# Substitutions in an antibody Fv against a ribosomal subunit interface protein

The target is the ribosomal subunit interface protein of *Candidatus* Woesearchaeota.

Target sequence: MMIHMEQIKIIGIKELDDKEVETVNRLAKEYYGKIQRAIKNLTSVVMHIKSYEKTGNRKKYSVSLKVVAPTRTFDSKAAEWELAKALHMAFNKVERMIEHRFHD

Starting Fv, numbered sequentially along each chain: VH: EVQLVQSGAEVKKPGASVKVSCKASGYTFTDNIMHWVRQAPGQGLEWIGYIDLDNLKTTYRRKFQGRVTMTADTSTSTVYMELSSLRSEDTAVYYCARDWFVVLNSHPLAYWGQGTLVTVSS VL: DVQVTQSPSSLSASVGDRVTITCRSSQSFVNSNGDDALSWYLHKPGKAPQLLIYEATSRYSGVPDRFSGSGSGTDFTLTISSLQPEDFATYYCQQSDPNLVTFGQGTKVEIK

Predicted structure:
């Protein structure tokens, strides 16, 4: 099955540097595919990425997800010092919610 | 640092094939899409197609369908474009170019190889 | 087939001039973020093309403020507010959808 990512919106991606965009490309593509297979008639996935520059030039990342299906919405949020970890955590929370919804 | 390094110039006769390589470094190879674009002398840029490096699916411009094959070797982080049944009008500089916004399907090409001149002459 | 037509095909200008290049495509594609899938490139002989503008209006990293993009749908404009010596080049617009990338024919900006 060909994965079409036309239903994903990623707010805040234009504020990221090239390595951060790479991370988003990789993880969003992987997880979107999993979510699309898990939810019949997936309506949309909306991701908000914010970064906060802290002392010592470290960034903290906030990732919020909203996954919309015909009868239900799944929401998650994660904040971490590593973008990949924040993405993993936010997506894993949504995946667990989807799993619970469809396991009787 | 992202770098795309292409193979050297080639001279071919009509009817032959050419295989151009593009070695990537400075990023995760399998998480992106690689495009191929060419420019014939005195002409504009012409898109040939792309290969999705995650699943190796290819998409070619109709004009090249049947003559172009794109492949990848993940162990060497190298993408290949092979063009067969060469004609004089295939004389061009061939570029590999990396998609920057893969997840949004807008295909802005932020990183380009240095180009490979392919000359097709009798 | 998608047709992407730039205007003008060439122009002559002096350092400091304001330059405007238009791009018209026969189709429109808006990505999932709601941005037009239209990019602008600068290309000099012997060098690889350089991305200037993506999604119609967004400047790529490191691109000077004098470059701006505008427009939507099928009609787009690249503006160079004050032409510099390094800006003499050929400019291309690119319209895309998920499975097709189409470049305009190019606009050559030459020194007057």
């Amino acid at each position: 099955m060909m994965i079409h990512m036309e239903q994903i919106k990623i707010i805040g991606i234009k504020e990221l540097d090239d390595k951060e965009v790479e991370t988003v490309n990789r993880l969003a593509k992987e997880y979107y595919g999993k979510i699309q297979r898990a939810i019949k008639n997936l309506t949309s996935v909306v991701m908000h990425i914010k970064s906060y520059e802290k002392t010592g030039n470290r960034k903290k990342y906030s990732v919020s997800l909203k996954v919309v299906a015909p009868t239900r919405t799944f929401d998650s949020k994660a904040a971490e010092w590593e973008l990949a970890k924040a993405l993993h955590m936010a997506f894993n929370k949504v995946e667990r919610m989807i799993e619970h919804r469809f396991h009787d | 640092e992202v770098q795309l390094v292409q193979s050297g110039a080639e001279v071919k006769k009509p009817g032959a094939s050419v295989k151009v390589s593009c070695k990537a470094s400075g990023y995760t190879f399998t998480d992106n899409i690689m495009h191929w674009v060419r420019q014939a002398p005195g002409q504009g840029l012409e898109w040939i197609g792309y290969i999705d490096l995650d699943n190796l699916k290819t998409t070619y411009r109709r004009k090249f369908q049947g003559r172009v094959t794109m492949t990848a070797d993940t162990s060497t982080s190298t993408v290949y474009m092979e063009l067969s049944s060469l004609r004089s009008e295939d004389t061009a500089v061939y570029y590999c170019a990396r998609d920057w916004f893969v997840v949004l399907n807008s295909h802005p090409l932020a990183y380009w190889g240095q180009g490979t001149l392919v000359t097709v002459s009798s | 087939d998608v047709q992407v037509t730039q205007s003008p095909s060439s122009l002559s200008a002096s350092v400091g001039d304001r330059v405007t290049i238009t791009c018209r495509s026969s189709q429109s594609f808006v990505n999932s973020n709601g941005d037009d899938a239209l990019s602008w490139y600068l290309h000099k002989p012997g060098k690889a093309p350089q991305l200037l503008i993506y999604e119609a209006t967004s400047r790529y990293s490191g691109v000077p403020d004098r470059f701006s993009g505008s427009g939507s749908g099928t009609d787009f404009t690249l503006t160079i507010s004050s032409l510099q010596p390094e800006d003499f080049a050929t400019y291309y617009c690119q319209q895309s959808d998920p499975n097709l990338v189409t470049f305009g024919q190019g606009t050559k900006v030459e020194i007057k």

All structures and binding effects are computed, not measured, and may be mistaken.

## Round 1: VH R98Y

If VH R98Y is made in the starting design, our first incumbent, predicted binding goes down. The arginine, in CDR-H3, forms a salt bridge with target E22. Tyrosine cannot supply that charge, and the variant has no reliably modelled pose.

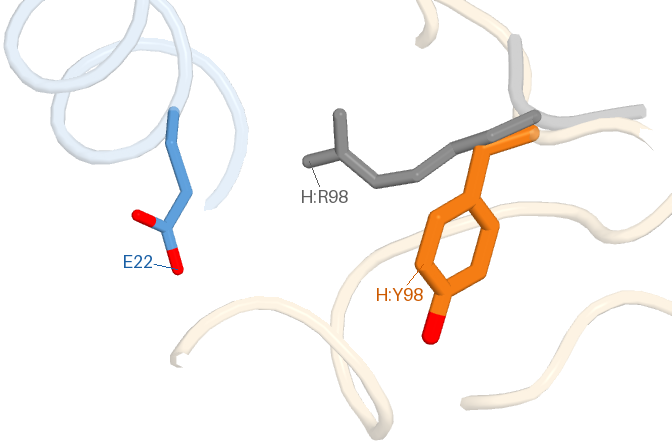
VH R98Y is shown with the old side chain in gray, the new one in orange and target E22 in blue. Each close-up shows one of several predicted models, with close polar atoms joined by dashes; a bond that most other predictions lack is treated as absent in the text.

## Round 2: VH N105D

Where VH N105D is made, computed affinity slips. This CDR-H3 asparagine only grazes target E6. Aspartate may repel that glutamate, but the variant's placement is too uncertain to confirm this.

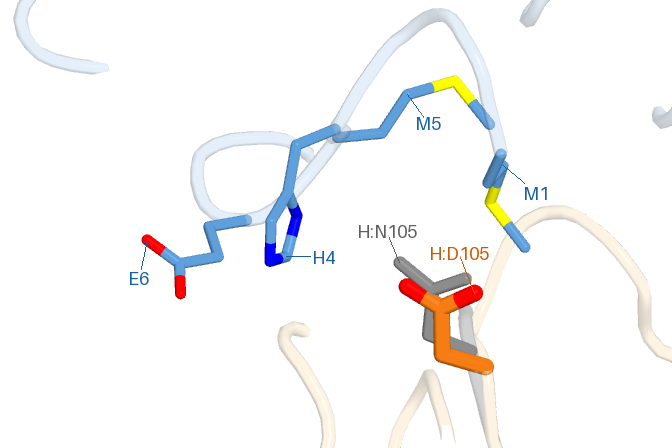
VH N105D is shown with target M1, H4, M5 and E6.

## Round 3: VH Y111G

The VH Y111G variant looks like a wash in the predictions. CDR-H3 loses a hydrogen bond to target D18, while VH W100 comes to rest against that residue, perhaps compensating. The incumbent keeps its tyrosine.

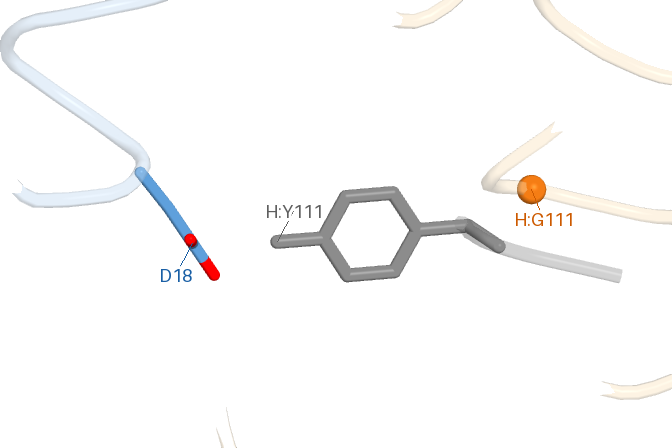
VH Y111G is shown with target D18.

## Round 4: VH V103T

With VH V103T included, the binder is expected to underperform the incumbent. This CDR-H3 valine lies against target M5, I10 and N25, whereas the variant cannot be placed with confidence. Threonine swaps a methyl for a hydroxyl, which probably suits this partly nonpolar patch less well.

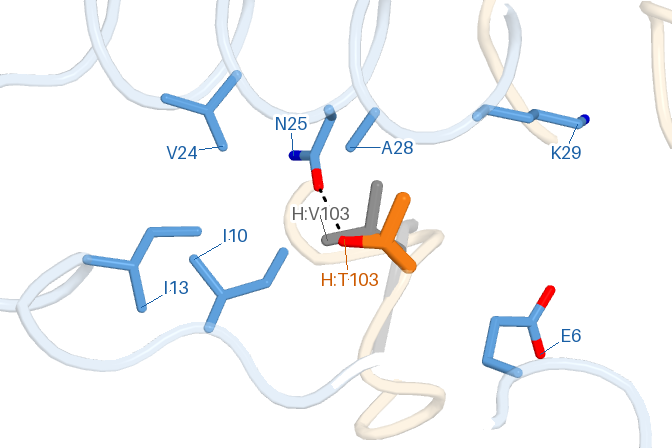
VH V103T is shown with target residues including I10, N25 and A28.

## Round 5: VH W100Y and VL N33M

The binder bearing VH W100Y and VL N33M is predicted to engage the target far less tightly than the incumbent does. In CDR-H3, VH W100 contacts target V21 and makes a backbone hydrogen bond to target N25. In CDR-L1, VL N33 lies against target K9 and I10 and hydrogen-bonds to the latter's backbone. No dependable pose emerges, and this round alone cannot apportion the blame.

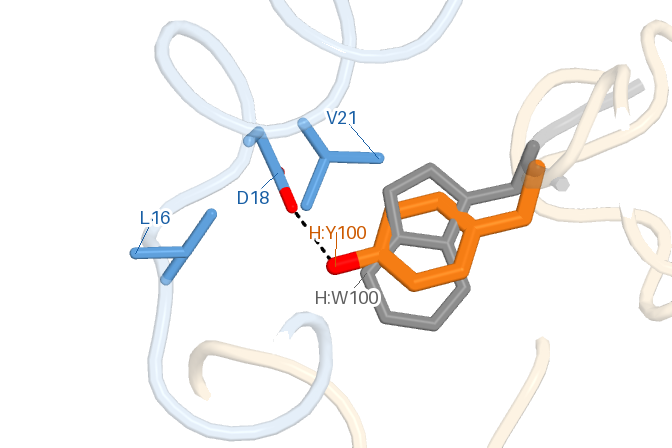
VH W100Y is shown with target L16, D18 and V21.

## Round 6: VH R98S

If VH R98S is made, predicted binding goes down sharply. Serine is short and neutral, so it cannot replace the salt bridge to target E22, and the pose becomes uncertain. With both a large and a small replacement faring poorly, the lost charge is the likely cause.

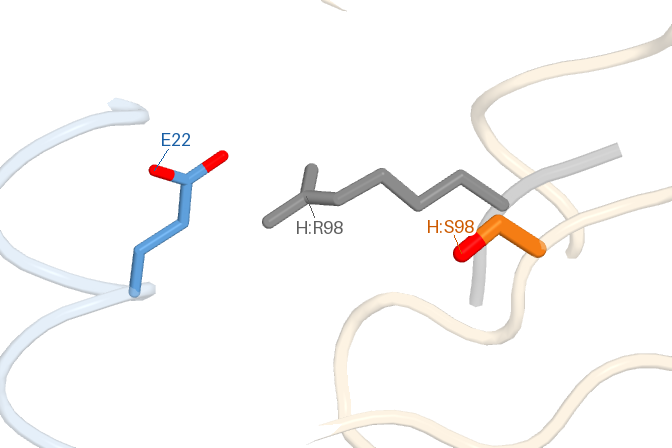
VH R98S is shown with target E22.

## Round 7: VH W100Y

Where VH W100Y is made alone, computed affinity climbs. Tyrosine preserves the contacts with target V21 and N25, and both touches and hydrogen-bonds to target D18. Its ring and hydroxyl seem suited to a spot where nonpolar and acidic residues meet. Nearby, VH V102 gains contact with target K29, and VH V103 with target A28.

This variant becomes the incumbent, and it implicates VL N33M in the loss in round 5.

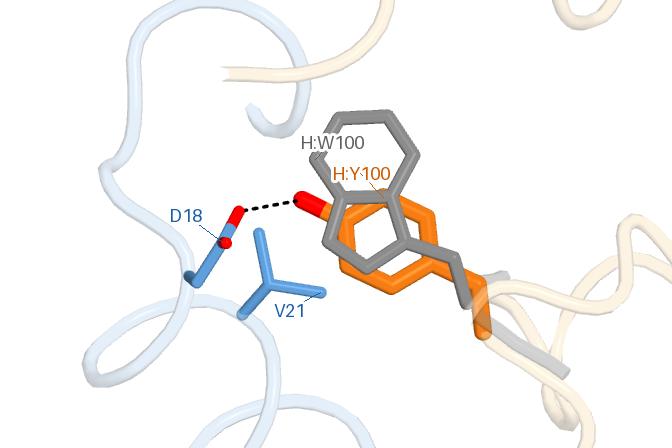
VH W100Y is shown with target D18 and V21.

## Round 8: VH F101G

The VH F101G variant looks like a long step backward in predicted binding. The CDR-H3 phenylalanine covers target I13 and V21. Glycine removes that hydrophobic surface and may loosen the loop, and no trustworthy pose remains.

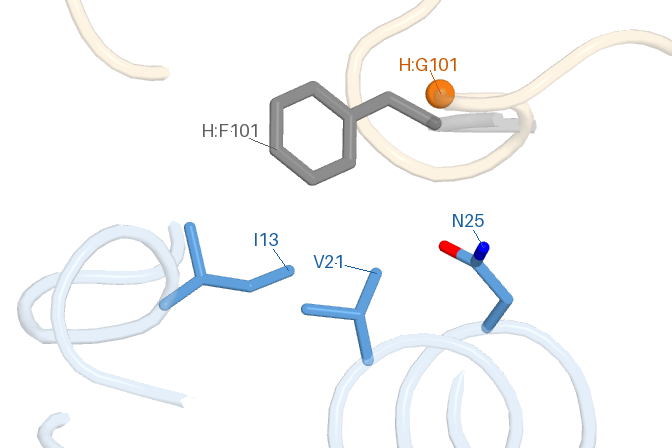
VH F101G is shown with target I13, V21 and N25.

## Round 9: VH V103Y

With VH V103Y included, the binder is expected to fall far short of the incumbent. Valine now contacts target I10, N25, A28 and K29. Tyrosine keeps the last two, reaches target I8 and hydrogen-bonds to the backbone of target K29. VL E55 gains packing against target K14, but VH V102 loses target K29 and VL N33 loses target K9. The ring is probably too bulky, and a new hydrogen bond does not appear to repay the disturbed fit.

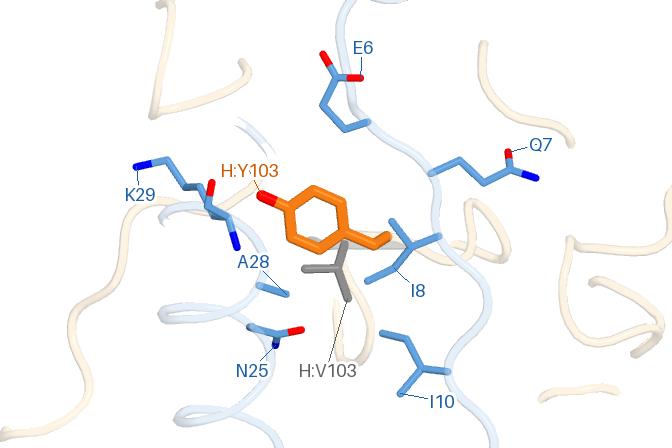
VH V103Y is shown with target residues including I8, I10, A28 and K29.

## Round 10: VL Y60R and VL N99V

The binder bearing VL Y60R and VL N99V is predicted to engage the target more tightly than the incumbent does. In CDR-L2, arginine turns a hydrogen bond with target D18 into a salt bridge. VL position 99, in CDR-L3, makes no lasting target contact before or after.

VH L104, VL E55 and VL S61 gain packing against target I13, K14 and D17, respectively, while VH D31, VH D52 and VH Y100 lose their links to target R26, K29 and N25. The new charge pair is a plausible cause, although this round does not isolate it. Both substitutions are carried forward.

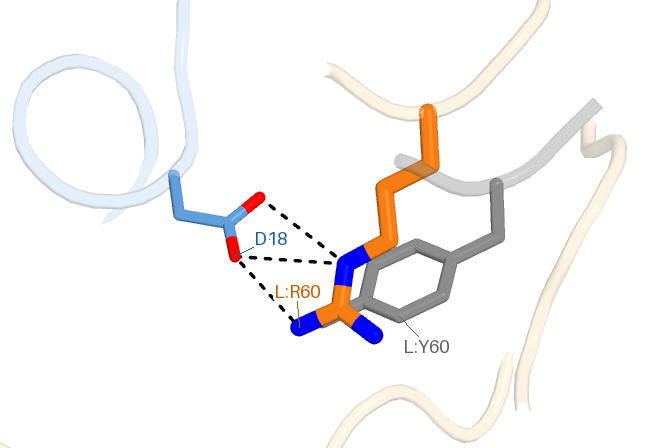
VL Y60R is shown with target D18.

## Round 11: VL D35N and VL R60Y

If VL D35N and VL R60Y are made together, predicted binding goes down. Two salt bridges disappear: VL N35, in CDR-L1, only brushes target K14, and VL Y60 meets target D18 through packing and a hydrogen bond. VH D52 regains its bridge to target K29, apparently without making up the difference. Neither substitution's share is clear from this pair.

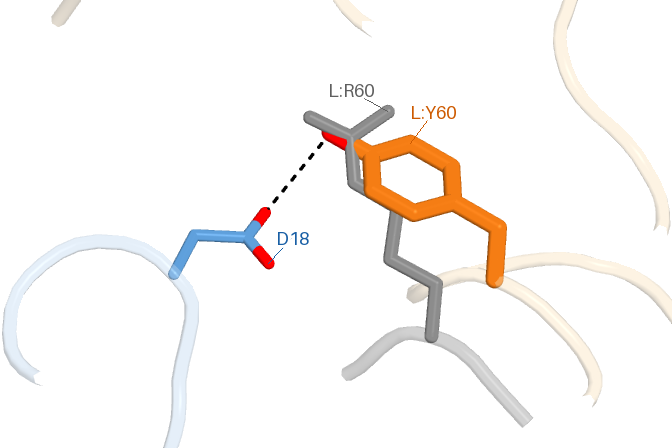
VL R60Y is shown with target D18.

## Round 12: VL R60Y

Where VL R60Y is made alone, computed affinity slips. The salt bridge to target D18 reverts to a hydrogen bond, and contacts with target I13, D17 and N25 are lost as others return at target R26 and K29. Because VL V99 is still present, this comparison isolates a benefit from arginine, which stays. The separate cost of VL D35N remains unresolved.

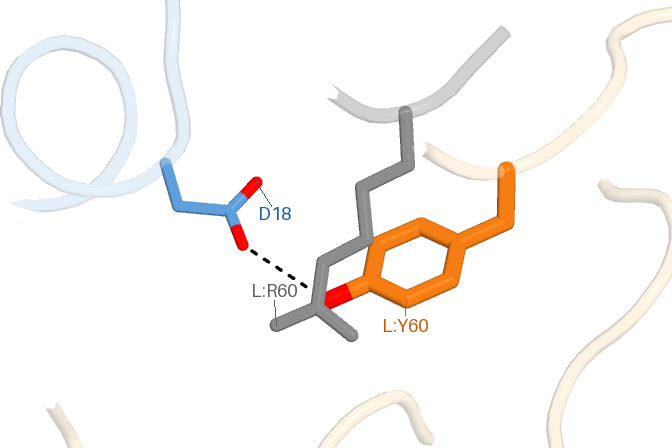
VL R60Y is shown beside target D18.

## Round 13: VL S58E

The VL S58E variant looks like a step backward in predicted binding. A glutamate in CDR-L2 could in principle pair with target K14, but it merely rests against it, as serine does. Despite some new VH contacts, VL Y54 loses target K14 and VH L104 loses target I10 and I13, which may explain the decline.

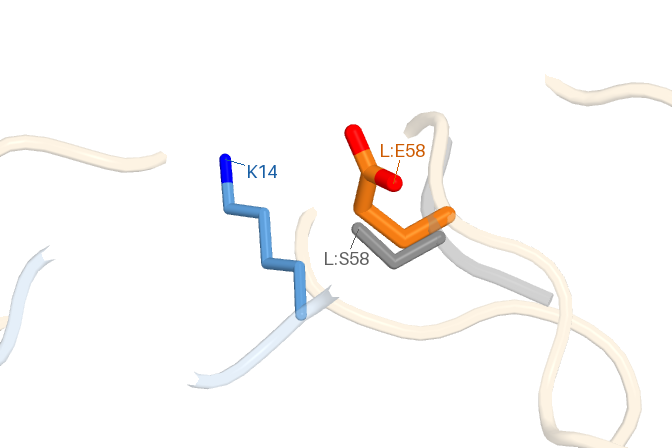
VL S58E is shown with target K14.

## Round 14: VH Y111F

With VH Y111F included, the binder is expected to underperform the incumbent. Tyrosine now only skims target D18 and E22, while phenylalanine settles against target D18 and further contacts appear elsewhere. The contacts do not explain this loss, particularly as glycine is tolerated in round 3.

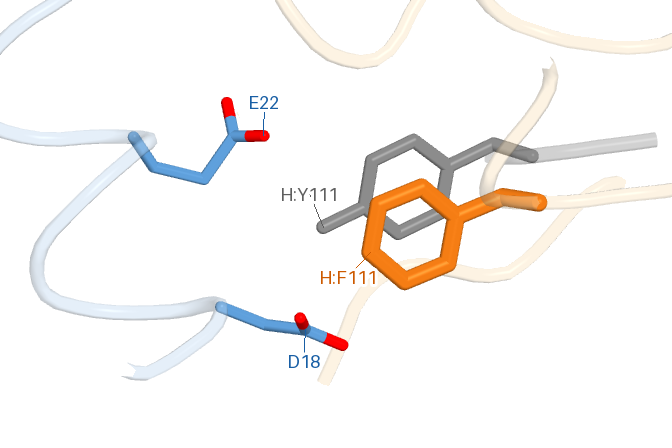
VH Y111F is shown with target D18 and E22.

## Round 15: VH N32Y

The binder bearing VH N32Y is predicted to engage the target more tightly than the incumbent does. The CDR-H1 asparagine scarcely reaches target N25. Tyrosine lies against it and hydrogen-bonds to both it and target E22, while VH V103 gains contact with target A28. The longer side chain seems to span a gap to the target helix. This variant becomes the incumbent.

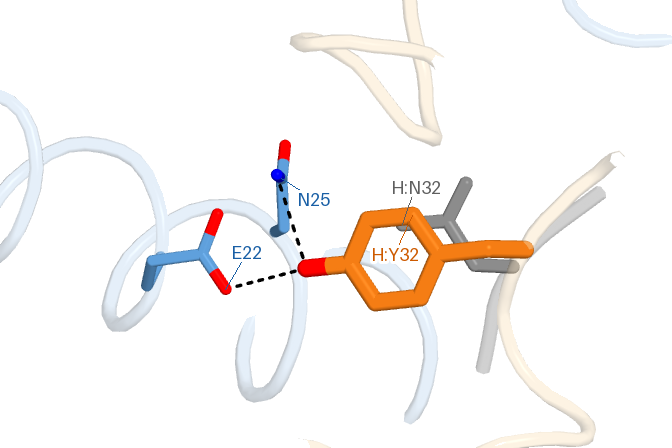
VH N32Y is shown with target E22 and N25.

## Round 16: VL N33D

If VL N33D is made, predicted binding goes down. Aspartate keeps the packing and backbone hydrogen bond at target I10, yet loses target K9 despite their opposite charges. VH V103 also loses target K29, and VH L104 loses target I13. A neutral amide may suit this strand better because a carboxylate is costlier to remove from water.

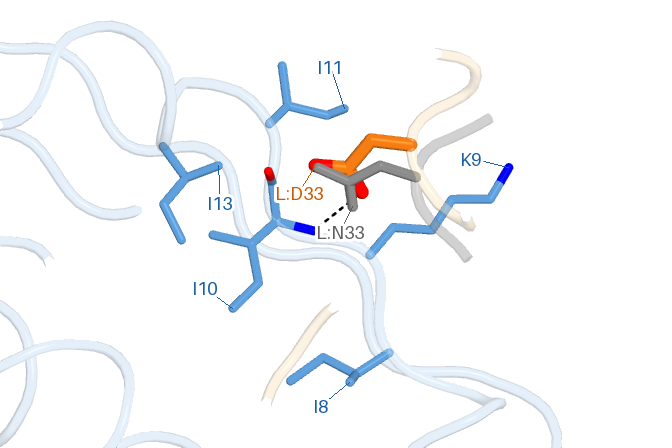
VL N33D is shown with target I8, K9, I10, I11 and I13.

## Round 17: VH R98A

Where VH R98A is made, computed affinity falls steeply. Alanine makes no stable target contact, so the salt bridge to target E22 is gone. VH Y32 also loses target N25, and VL N33 its packing against target I10. New hydrogen bonds, including one from VH Y111 to target E22, appear to be poor replacements for the charge pair.

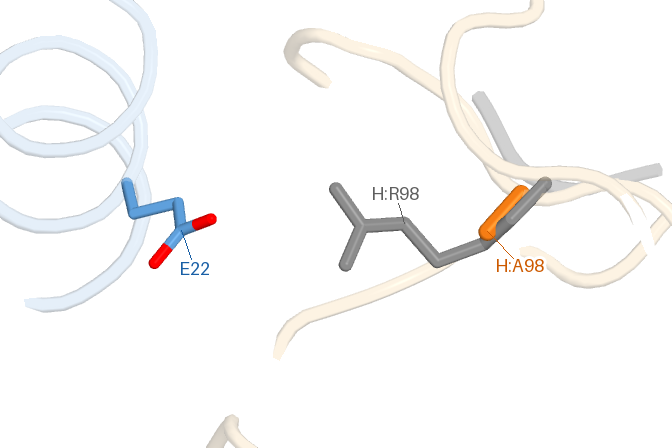
VH R98A is shown with target E22.

## The design with VH N32Y, VH W100Y, VL Y60R and VL N99V

The incumbent from round 15 ranks best overall. It has a confidently modelled interface and is predicted to bind far better than the starting design.

Final sequence: VH: EVQLVQSGAEVKKPGASVKVSCKASGYTFTDYIMHWVRQAPGQGLEWIGYIDLDNLKTTYRRKFQGRVTMTADTSTSTVYMELSSLRSEDTAVYYCARDYFVVLNSHPLAYWGQGTLVTVSS VL: DVQVTQSPSSLSASVGDRVTITCRSSQSFVNSNGDDALSWYLHKPGKAPQLLIYEATSRRSGVPDRFSGSGSGTDFTLTISSLQPEDFATYYCQQSDPVLVTFGQGTKVEIK

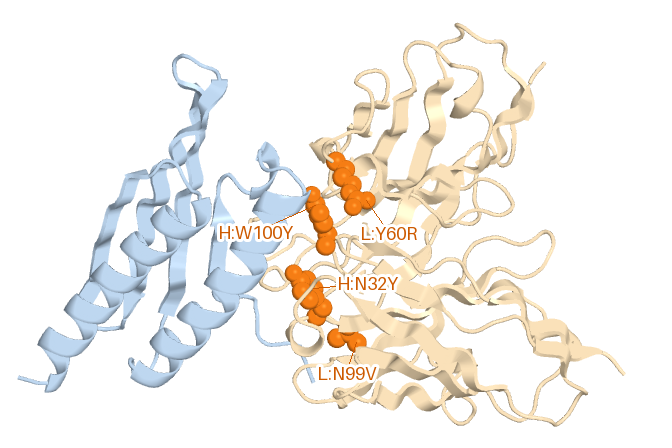
The whole complex is shown with the target in pale blue, the binder in pale orange and the substituted side chains as orange spheres.

## What this target wants from a binder

The predictions favor positive charges facing the target's acidic helix residues: VH R98 at target E22 and VL R60 at target D18. Beside these, they favor tyrosines at VH 32 and VH 100, which both pack and hydrogen-bond. The nonpolar surface calls for phenylalanine at VH 101, over target I13 and V21, and a compact valine at VH 103, against target I10 and A28. Asparagine at VL 33 suits the target strand. VL D35 pairs with target K14 and seems worth keeping, although neither its contribution nor that of VL V99 is isolated.

The predictions disfavor neutralizing either arginine, stripping the ring from VH 101, adding bulk or polarity at VH 103, and placing methionine at VL 33 or phenylalanine at VH 111. They also disfavor new acids at VH 105, VL 33 and VL 58, even though the last two sit beside target lysines.